A leucine on a helix, with phenylalanines nearby and glycine-rich loops to one side, marks the binding site on this target, an acylphosphatase from Clostridium. The binder is a 90-residue minibinder. All structures and binding effects described here come from computer prediction, and none was measured at the bench.

Target sequence: MVRKSLIIKGKVQGVGFRFFNKLSCNGLMLTGFAKNLDNGDVLVEVQGNLSDIDKLINILYKGNGFCKTSSIKITDIPLNHNEKNFNMY

Starting binder: NKFKKSKELEEFAENFKKSIKLAIKIYKEKGRSEEELEELLKEYLEEFIEDVAEKFNLSEDEVFEKLMEVAAGDEDLHKLVKDLWKKIKQ

Predicted structure:
Amino acid sequence: MVRKSLIIKGKVQGVGFRFFNKLSCNGLMLTGFAKNLDNGDVLVEVQGNLSDIDKLINILYKGNGFCKTSSIKITDIPLNHNEKNFNMY
Amino acid sequence: NKFKKSKELEEFAENFKKSIKLAIKIYKEKGRSEEELEELLKEYLEEFIEDVAEKFNLSEDEVFEKLMEVAAGDEDLHKLVKDLWKKIKQ
Repeated sequence: MVRKSLIIKGKVQGVGFRFFNKLSCNGLMLTGFAKNLDNGDVLVEVQGNLSDIDKLINILYKGNGFCKTSSIKITDIPLNHNEKNFNMY
Repeated sequence: NKFKKSKELEEFAENFKKSIKLAIKIYKEKGRSEEELEELLKEYLEEFIEDVAEKFNLSEDEVFEKLMEVAAGDEDLHKLVKDLWKKIKQ
């Protein structure tokens, strides 16, 4: 079990991107949150199995047709014990 | 113009359809319950319809009708979206 910080750049703020993250993370049994940043990026913190986090990253690059991910900066961060949900802020 | 807006709306509806199919696939692969999936899809449908209605200056019912047109070729999806919207309107 690991936790990653994803700084997602591109056309990623707008219709449905945070909900797309919520659907994908809940389906993959990942916990964390998604948050719009003032500079147009999206911060996603995500926790769970590394293989499922890798699937999420692939899903984010494929996108949902509304949004276009140009790059993701990935950083290892400490676990948040007892986290049970994926939230949107 | 009206024709250009109709094509853009159809693209959004098609992408919604792709997102739903992906969610269903992931949930089945991970063995997640149908109740968990239904609740998440309700939230997603509600937010999608609200966002698209605002973007295109349409009523929510007009957006829902376009989704039903796009889903017409996929009976399982058509029934799913119809049933979800009915529950939201309750």

Each step mutates the working design, the best so far, and is compared with it.

## Step 1

The binder's Asn15 rests on the target's Asn64, Gly65 and Phe66, and its Leu40 on target Leu23 and Asn26. Binder Val52 makes no steady contact. How do N15V, L40S and V52A together change affinity?

Prediction: They probably raise it, and all three are carried forward. The new valine keeps target Asn64 and Phe66, the serine only grazes target Leu23, and the alanine stays clear. Valine may suit the aromatic ring better than a polar amide does, but the gain belongs to the set.

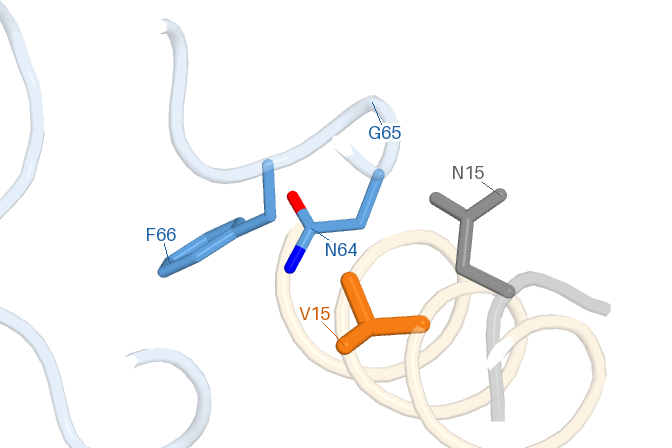
N15V beside target Asn64, Gly65 and Phe66, with the old side chain gray, the new one orange and target residues blue. Throughout, dashed lines are the polar contacts of just the one model drawn; the text follows the consensus of the predictions, so the two can differ.

## Step 2

Binder Val15 touches target Asn64 and Phe66, binder Lys18 touches Asn64, and binder Ala23 meets target Leu23. Is the combination V15N, K18Q and A23G affinity-enhancing, affinity-reducing or affinity-neutral?

Prediction: Affinity-neutral in the model, so the working design stays. The asparagine hydrogen-bonds to the backbone of target Val15, the glutamine keeps target Asn64, and binder Ser19 gains a hydrogen bond to that same residue. Glycine hardly reaches target Leu23, so polar gains may offset lost packing.

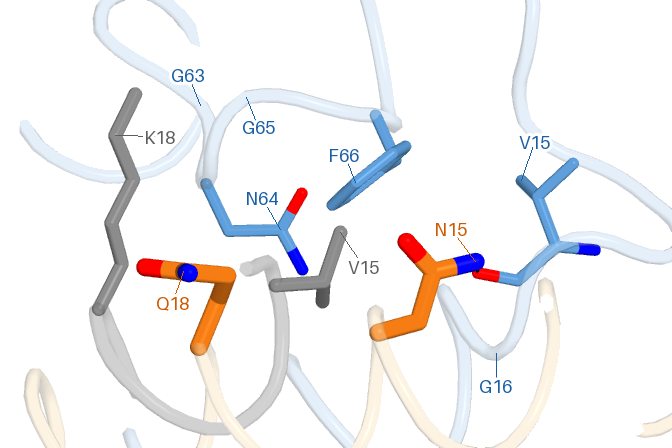
V15N and K18Q near target Val15, Asn64 and Phe66.

## Step 3

Arg32, in a binder loop, hydrogen-bonds to the backbone of target Asn26 and lies against Met29. Binder Glu47 rests on target Phe19. Do R32D and E47M leave binding better or worse?

Prediction: Worse, by computation, and both are dropped. No reliable bound structure emerges. Aspartate is short and cannot donate arginine's hydrogen bond, a plausible cost, though the methionine may contribute too.

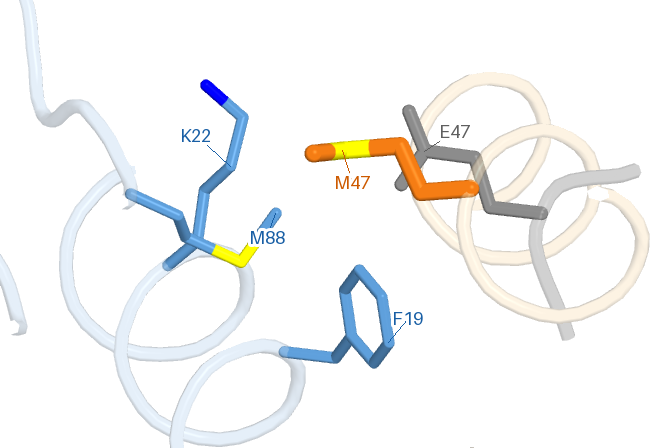
E47M with target Phe19, Lys22 and Met88.

## Step 4

Ser19, on the binder's first helix, only brushes target Phe20 and Leu23. Is binding diminished in the S19R variant?

Prediction: No, modelled binding is greatly enhanced, and Arg19 joins the working design. It lies against target Phe20 and hydrogen-bonds to the backbone of target Val15. Its length apparently lets it cover a ring and reach a loop carbonyl at once. Elsewhere, binder Tyr27 gains backbone hydrogen bonds to target Leu23 and Gly27, while binder Leu22 leaves Phe20.

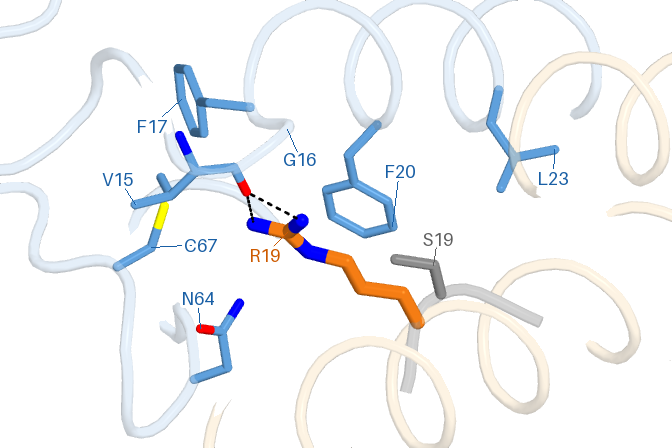
S19R among target Val15, Gly16, Phe17 and Phe20.

## Step 5

Binder Phe12 sits on target Val15 and Phe66, binder Leu22 on target Ile59, and binder Leu41 on target Leu23. Are F12L, L22E and L41F an upgrade?

Prediction: No, they are a predicted downgrade and are discarded. All three positions keep their partners, and the glutamate even adds a salt bridge to target Lys62. The contacts do not explain the decline.

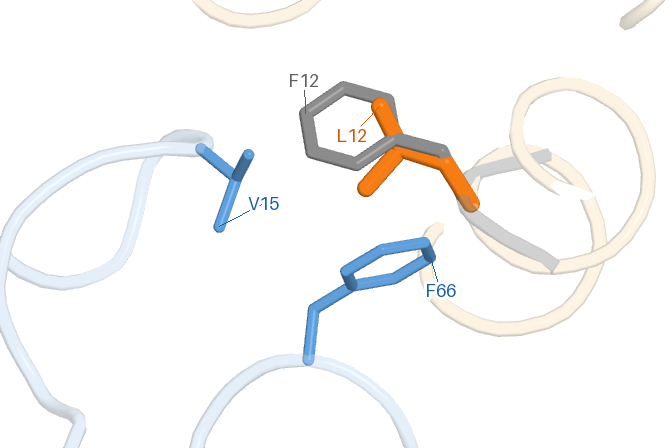
F12L next to target Val15 and Phe66.

## Step 6

Binder Val15 contacts target Asn64 and Phe66. Binder Tyr27 spans target Leu23, Asn26 and Gly27, with hydrogen bonds to the backbone there. If you ordered the variant with V15I and Y27M, should you expect better or worse binding?

Prediction: Far worse is expected, so neither is kept. The model cannot place this binder with confidence. Flexible methionine may be a poor substitute for a flat ring against the target helix, or isoleucine may crowd the loop.

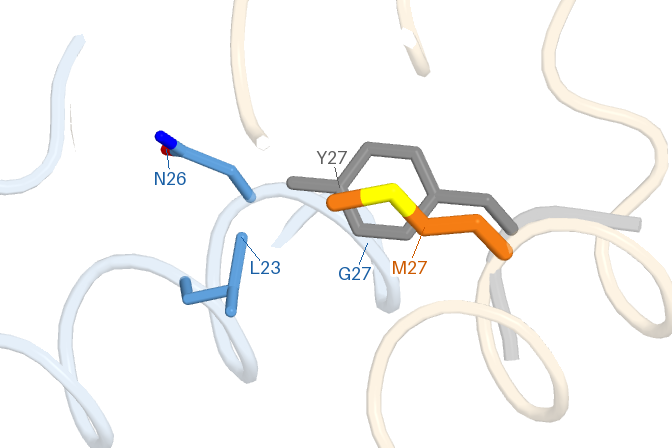
Y27M with target Leu23, Asn26 and Gly27.

## Step 7

Binder Tyr27 still packs and hydrogen-bonds along target Leu23, Asn26 and Gly27, while binder Glu36 has no lasting partner. What do Y27F and E36L do to affinity?

Prediction: They probably raise it, and both enter the working design. Phenylalanine covers the same target residues without the hydrogen bonds, suggesting that the ring matters more than the hydroxyl. The leucine skims target Asn26, and binder Ser40 now hydrogen-bonds to that asparagine. Either mutation could be responsible.

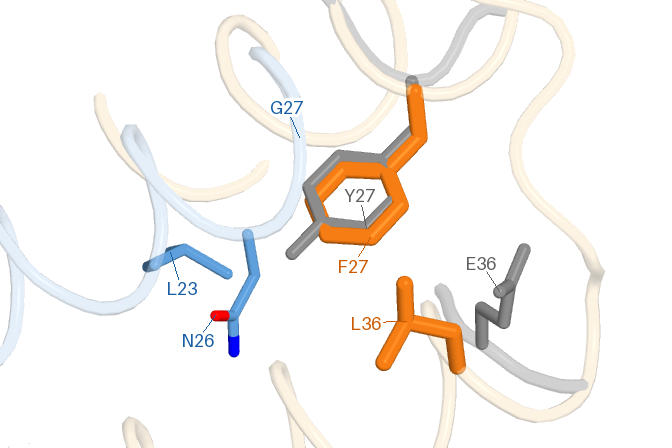
Y27F and E36L around target Leu23, Asn26 and Gly27.

## Step 8

Binder Ile26 fits against target Gly27 and Leu28. Binder Arg32 bonds to the backbone of target Asn26 and rests on Gly27 and Met29. How would you classify I26F with R32F: affinity-enhancing, affinity-reducing or affinity-neutral?

Prediction: Strongly affinity-reducing in the model, with no trustworthy complex, and the pair is dropped. A ring at binder position 26 may be too bulky, and one at 32 cannot supply the side-chain hydrogen bond.

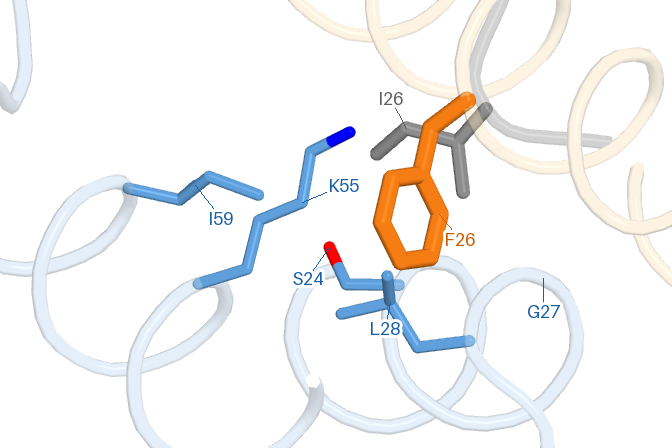
I26F, overlaid on the earlier design's pose, with target Gly27, Leu28 and Ile59.

## Step 9

Glu8, early in the binder's first helix, makes only glancing contact with target Phe66. Does E8A leave binding better or worse?

Prediction: Neither; computed binding is about equal, and Glu8 stays. Alanine touches target Phe66 just as lightly, so this position seems to lie at the fringe of the interface.

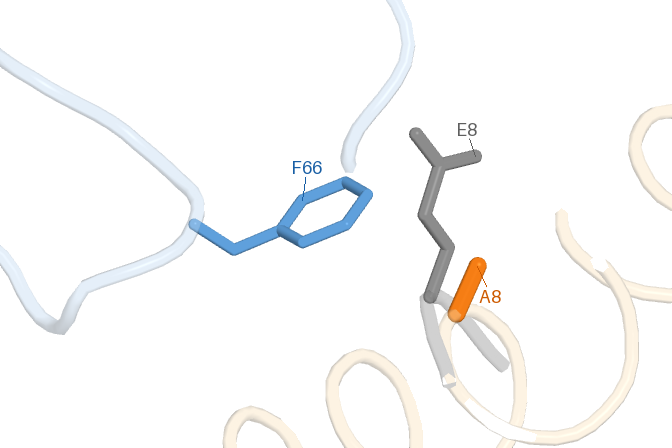
E8A near target Phe66.

## Step 10

Binder Arg19 bonds to the backbone of target Val15 and covers Phe20. Binder Ser40 hydrogen-bonds to target Asn26. Do R19K and S40A diminish binding?

Prediction: Yes, predicted binding falls sharply, and both are rejected. Lysine touches target Phe20 and Asn64 but misses the backbone bond, and alanine has no hydroxyl to offer Asn26. Positive charge alone seems insufficient at binder position 19, although the two losses cannot be separated.

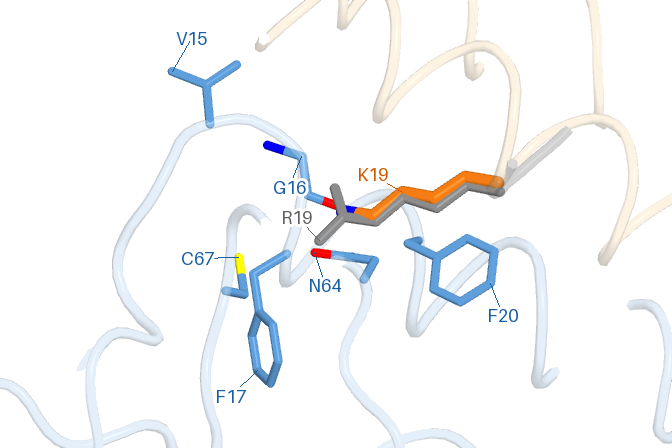
R19K with target Val15, Phe20 and Asn64.

## Step 11

Binder Arg32 holds the backbone of target Asn26 beside Gly27 and Met29. Tyr44, on the binder's second helix, nestles against target Phe19, Phe20 and Leu23. Are R32H and Y44W an upgrade?

Prediction: No, the model shows a steep downgrade, and the working design stands. Histidine bonds to the backbone of target Gly27 instead, tryptophan loses target Phe20, and binder Ser40 loses its bond to Asn26. The shorter histidine and wider tryptophan may shift the fit along the target helix.

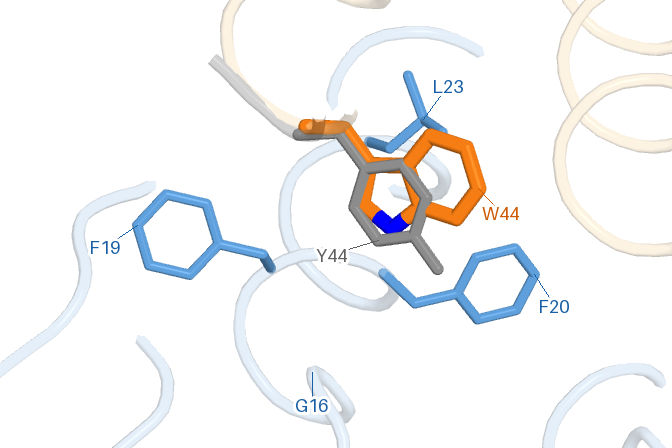
Y44W beside target Phe19, Phe20 and Leu23.

## Step 12

Binder Val15 meets target Asn64 and Phe66, binder Glu43 forms a salt bridge with target Lys22, and binder Tyr44 covers target Phe19, Phe20 and Leu23. Would a variant with V15A, E43K and Y44S be worth ordering for tighter binding?

Prediction: No, it is expected to bind far worse and is set aside. Alanine keeps its neighbours, but the new lysine loses touch with the target and serine scarcely reaches target Leu23. Facing like charges and an uncovered hydrophobic patch are both likely costs.

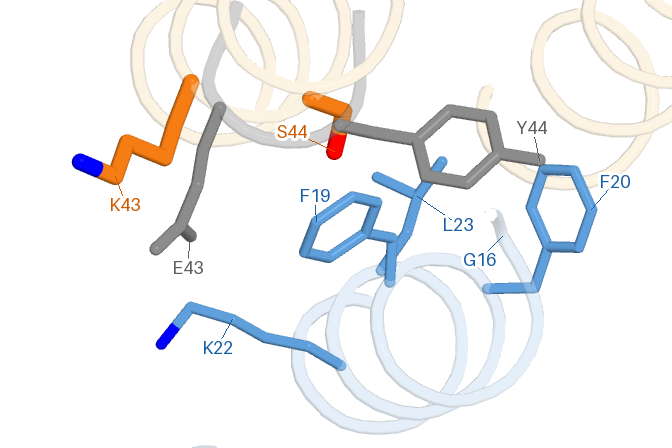
Y44S and E43K opposite target Phe19, Phe20, Lys22 and Leu23.

## Step 13

Binder Phe12 lies on target Val15 and Phe66, and binder Ala23 on target Leu23. How do F12E and A23S change affinity?

Prediction: They probably raise it, and both are adopted. Glutamate keeps target Val15 but leaves Phe66, while serine stays on target Leu23. Binder Tyr44 now reaches target Gly16, and binder Val15 loses target Asn64. The binder may settle differently against the loops, but the contacts give no clear cause.

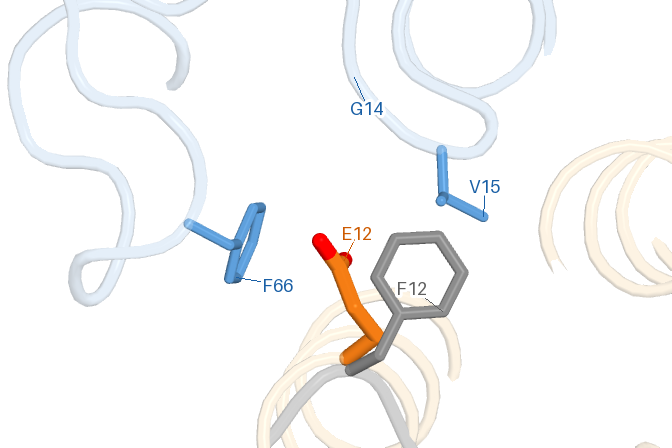
F12E with target Gly14, Val15 and Phe66.

## Step 14

Binder Tyr44 contacts target Gly16, Phe19, Phe20 and Leu23, and binder Phe48 contacts target Val15. Is Y44F with F48Q affinity-enhancing, affinity-reducing or affinity-neutral?

Prediction: Heavily affinity-reducing as modelled, and neither is retained. No dependable binding arrangement is found. Removing a hydroxyl and making a neighbouring hydrophobic position polar may together unsettle the second helix's fit.

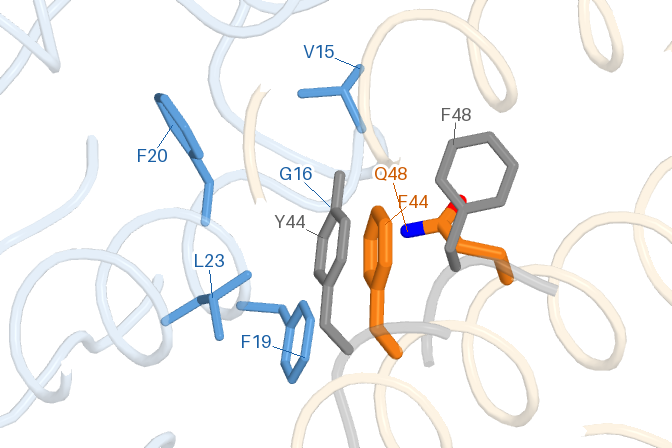
Y44F and F48Q near target Val15, Gly16, Phe19 and Phe20.

## Step 15

Binder Tyr44 again starts on target Gly16, Phe19, Phe20 and Leu23. Binder Asp51 touches target Val15 and hydrogen-bonds to the backbone of Gly16. Do Y44F and D51V leave binding better or worse?

Prediction: Far worse, by computation, so both are dropped. Phenylalanine keeps the hydrophobic partners and valine keeps target Val15, but both lose Gly16. This suggests that polar groups suit the exposed backbone of this target loop.

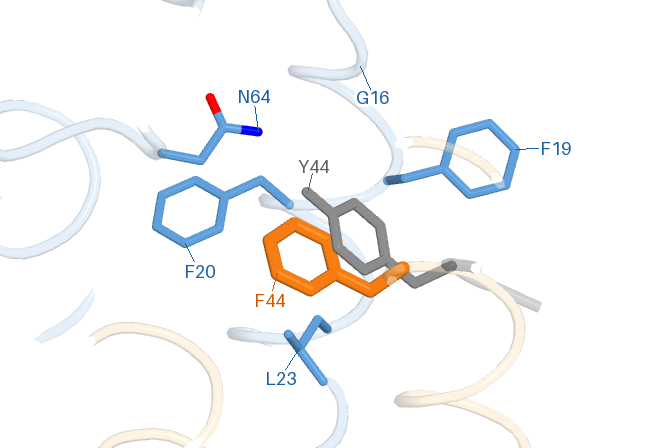
Y44F with target Gly16, Phe19, Phe20 and Leu23.

## Step 16

Binder Phe48 and Asp51 both touch target Val15, and the aspartate also bonds to the backbone of Gly16. Is binding diminished by F48Q and D51V?

Prediction: Yes, it is diminished in the model, and the working design is unchanged. Glutamine only skims the target loops, while valine meets target Val15 and Phe66 without the hydrogen bond. Binder Arg19 loses its backbone bond too. A new bond from binder Glu12 to the backbone of target Phe66 apparently fails to compensate.

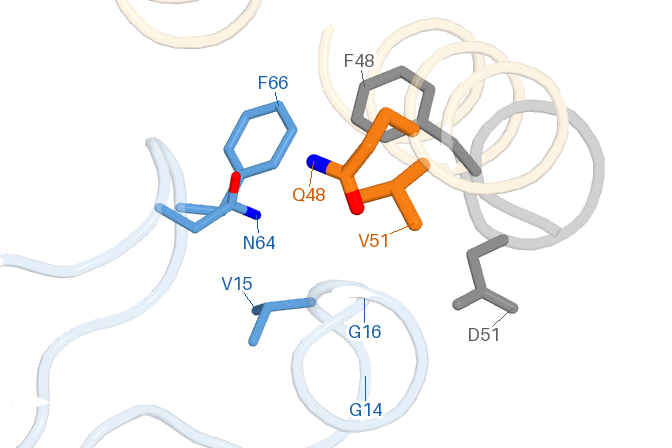
D51V and F48Q among target Val15, Gly16, Asn64 and Phe66.

## Step 17

Binder Lys4 has no regular contact with the target, and binder Phe48 rests on target Val15. Are K4E and F48Q an upgrade?

Prediction: No, they are a large predicted downgrade and are not kept. The new glutamate stays clear of the target, and glutamine just grazes target Gly16 and Phe19. Binder Glu12 and Asp51 lose target Val15, and binder Tyr44 loses Gly16. Phe48 may brace this region, though an effect of the charge reversal cannot be excluded.

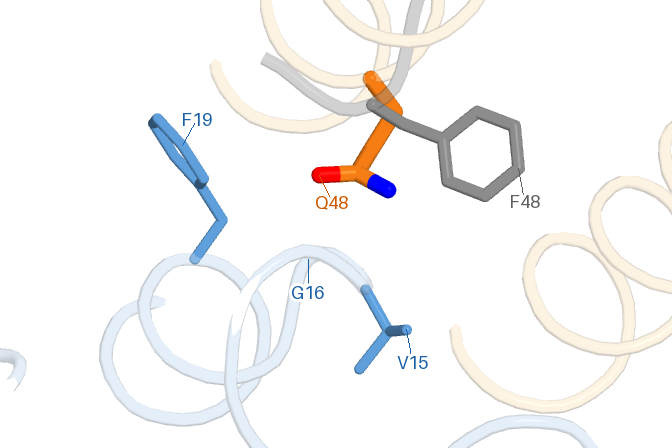
F48Q with target Val15, Gly16 and Phe19.

## Step 18

Binder Glu12 touches target Val15, and binder Ser23 touches target Leu23. If you ordered the variant with E12Q and S23D, would you expect better or worse binding?

Prediction: Much worse is expected, and both are discarded. Glutamine moves to target Phe66. The aspartate and binder Arg19 each hydrogen-bond to target Ser24, and the arginine gives up the backbone of target Val15. The new negative charge may draw it away from its more useful partner.

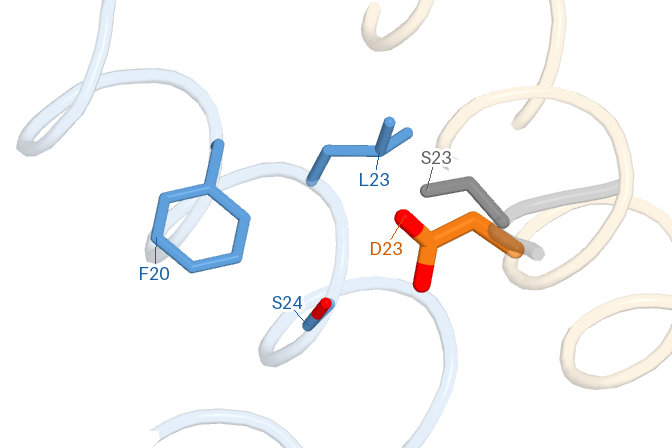
S23D beside target Phe20, Leu23 and Ser24.

## Step 19

Binder Glu12 lies against target Val15. How does E12L alone change affinity?

Prediction: It probably lowers it greatly, so Glu12 stays. Leucine touches the same valine, and the contacts offer no explanation. Glutamate's charge may matter, since this kind of loop binds phosphate in acylphosphatases, but that is only an inference.

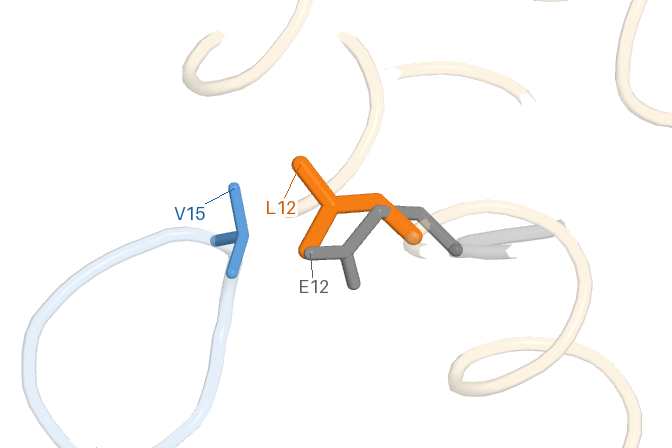
E12L next to target Val15.

## What the target wants

The best design overall comes from step 13 and carries F12E, N15V, S19R, A23S, Y27F, E36L, L40S and V52A. It is predicted to bind far better than the starting binder, with a confidently modelled interface.

Final binder: NKFKKSKELEEEAEVFKKRIKLSIKIFKEKGRSEELLEESLKEYLEEFIEDAAEKFNLSEDEVFEKLMEVAAGDEDLHKLVKDLWKKIKQ

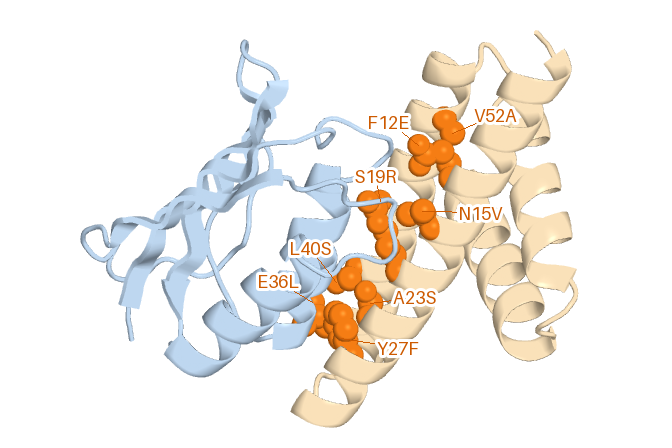
The final complex, with the target pale blue, the binder pale orange and side chains that differ from the start shown as orange spheres.

At the target's Val15 and Gly16 loop, the predictions favor packing combined with polar groups. The clearest evidence, from single mutations, supports arginine at binder position 19, reaching the backbone across target Phe20, and glutamate over leucine at position 12. Combined mutations also support keeping the binder's Phe48 on target Val15 and its Asp51 bonded to Gly16.

Along the target helix, the predictions favor aromatic cover from binder Tyr44 over target Phe19, Phe20 and Leu23, and from binder Phe27 over Leu23, Asn26 and Gly27. Small serines fit at binder positions 23 and 40. Around the edges, binder Arg32 holds the backbone of target Asn26, binder Ile26 rests on target Leu28, and binder Glu43 and Lys30 pair with target Lys22 and Asp52, respectively.

The predictions argue against replacing the binder's Arg19, Arg32, Tyr44, Phe48 or Asp51, adding bulk at position 26, putting an acid at 23, or reversing the charge at 43. These warnings come from grouped mutations, so each is tentative. An extra salt bridge or a more hydrophobic contact does not by itself make a better predicted binder.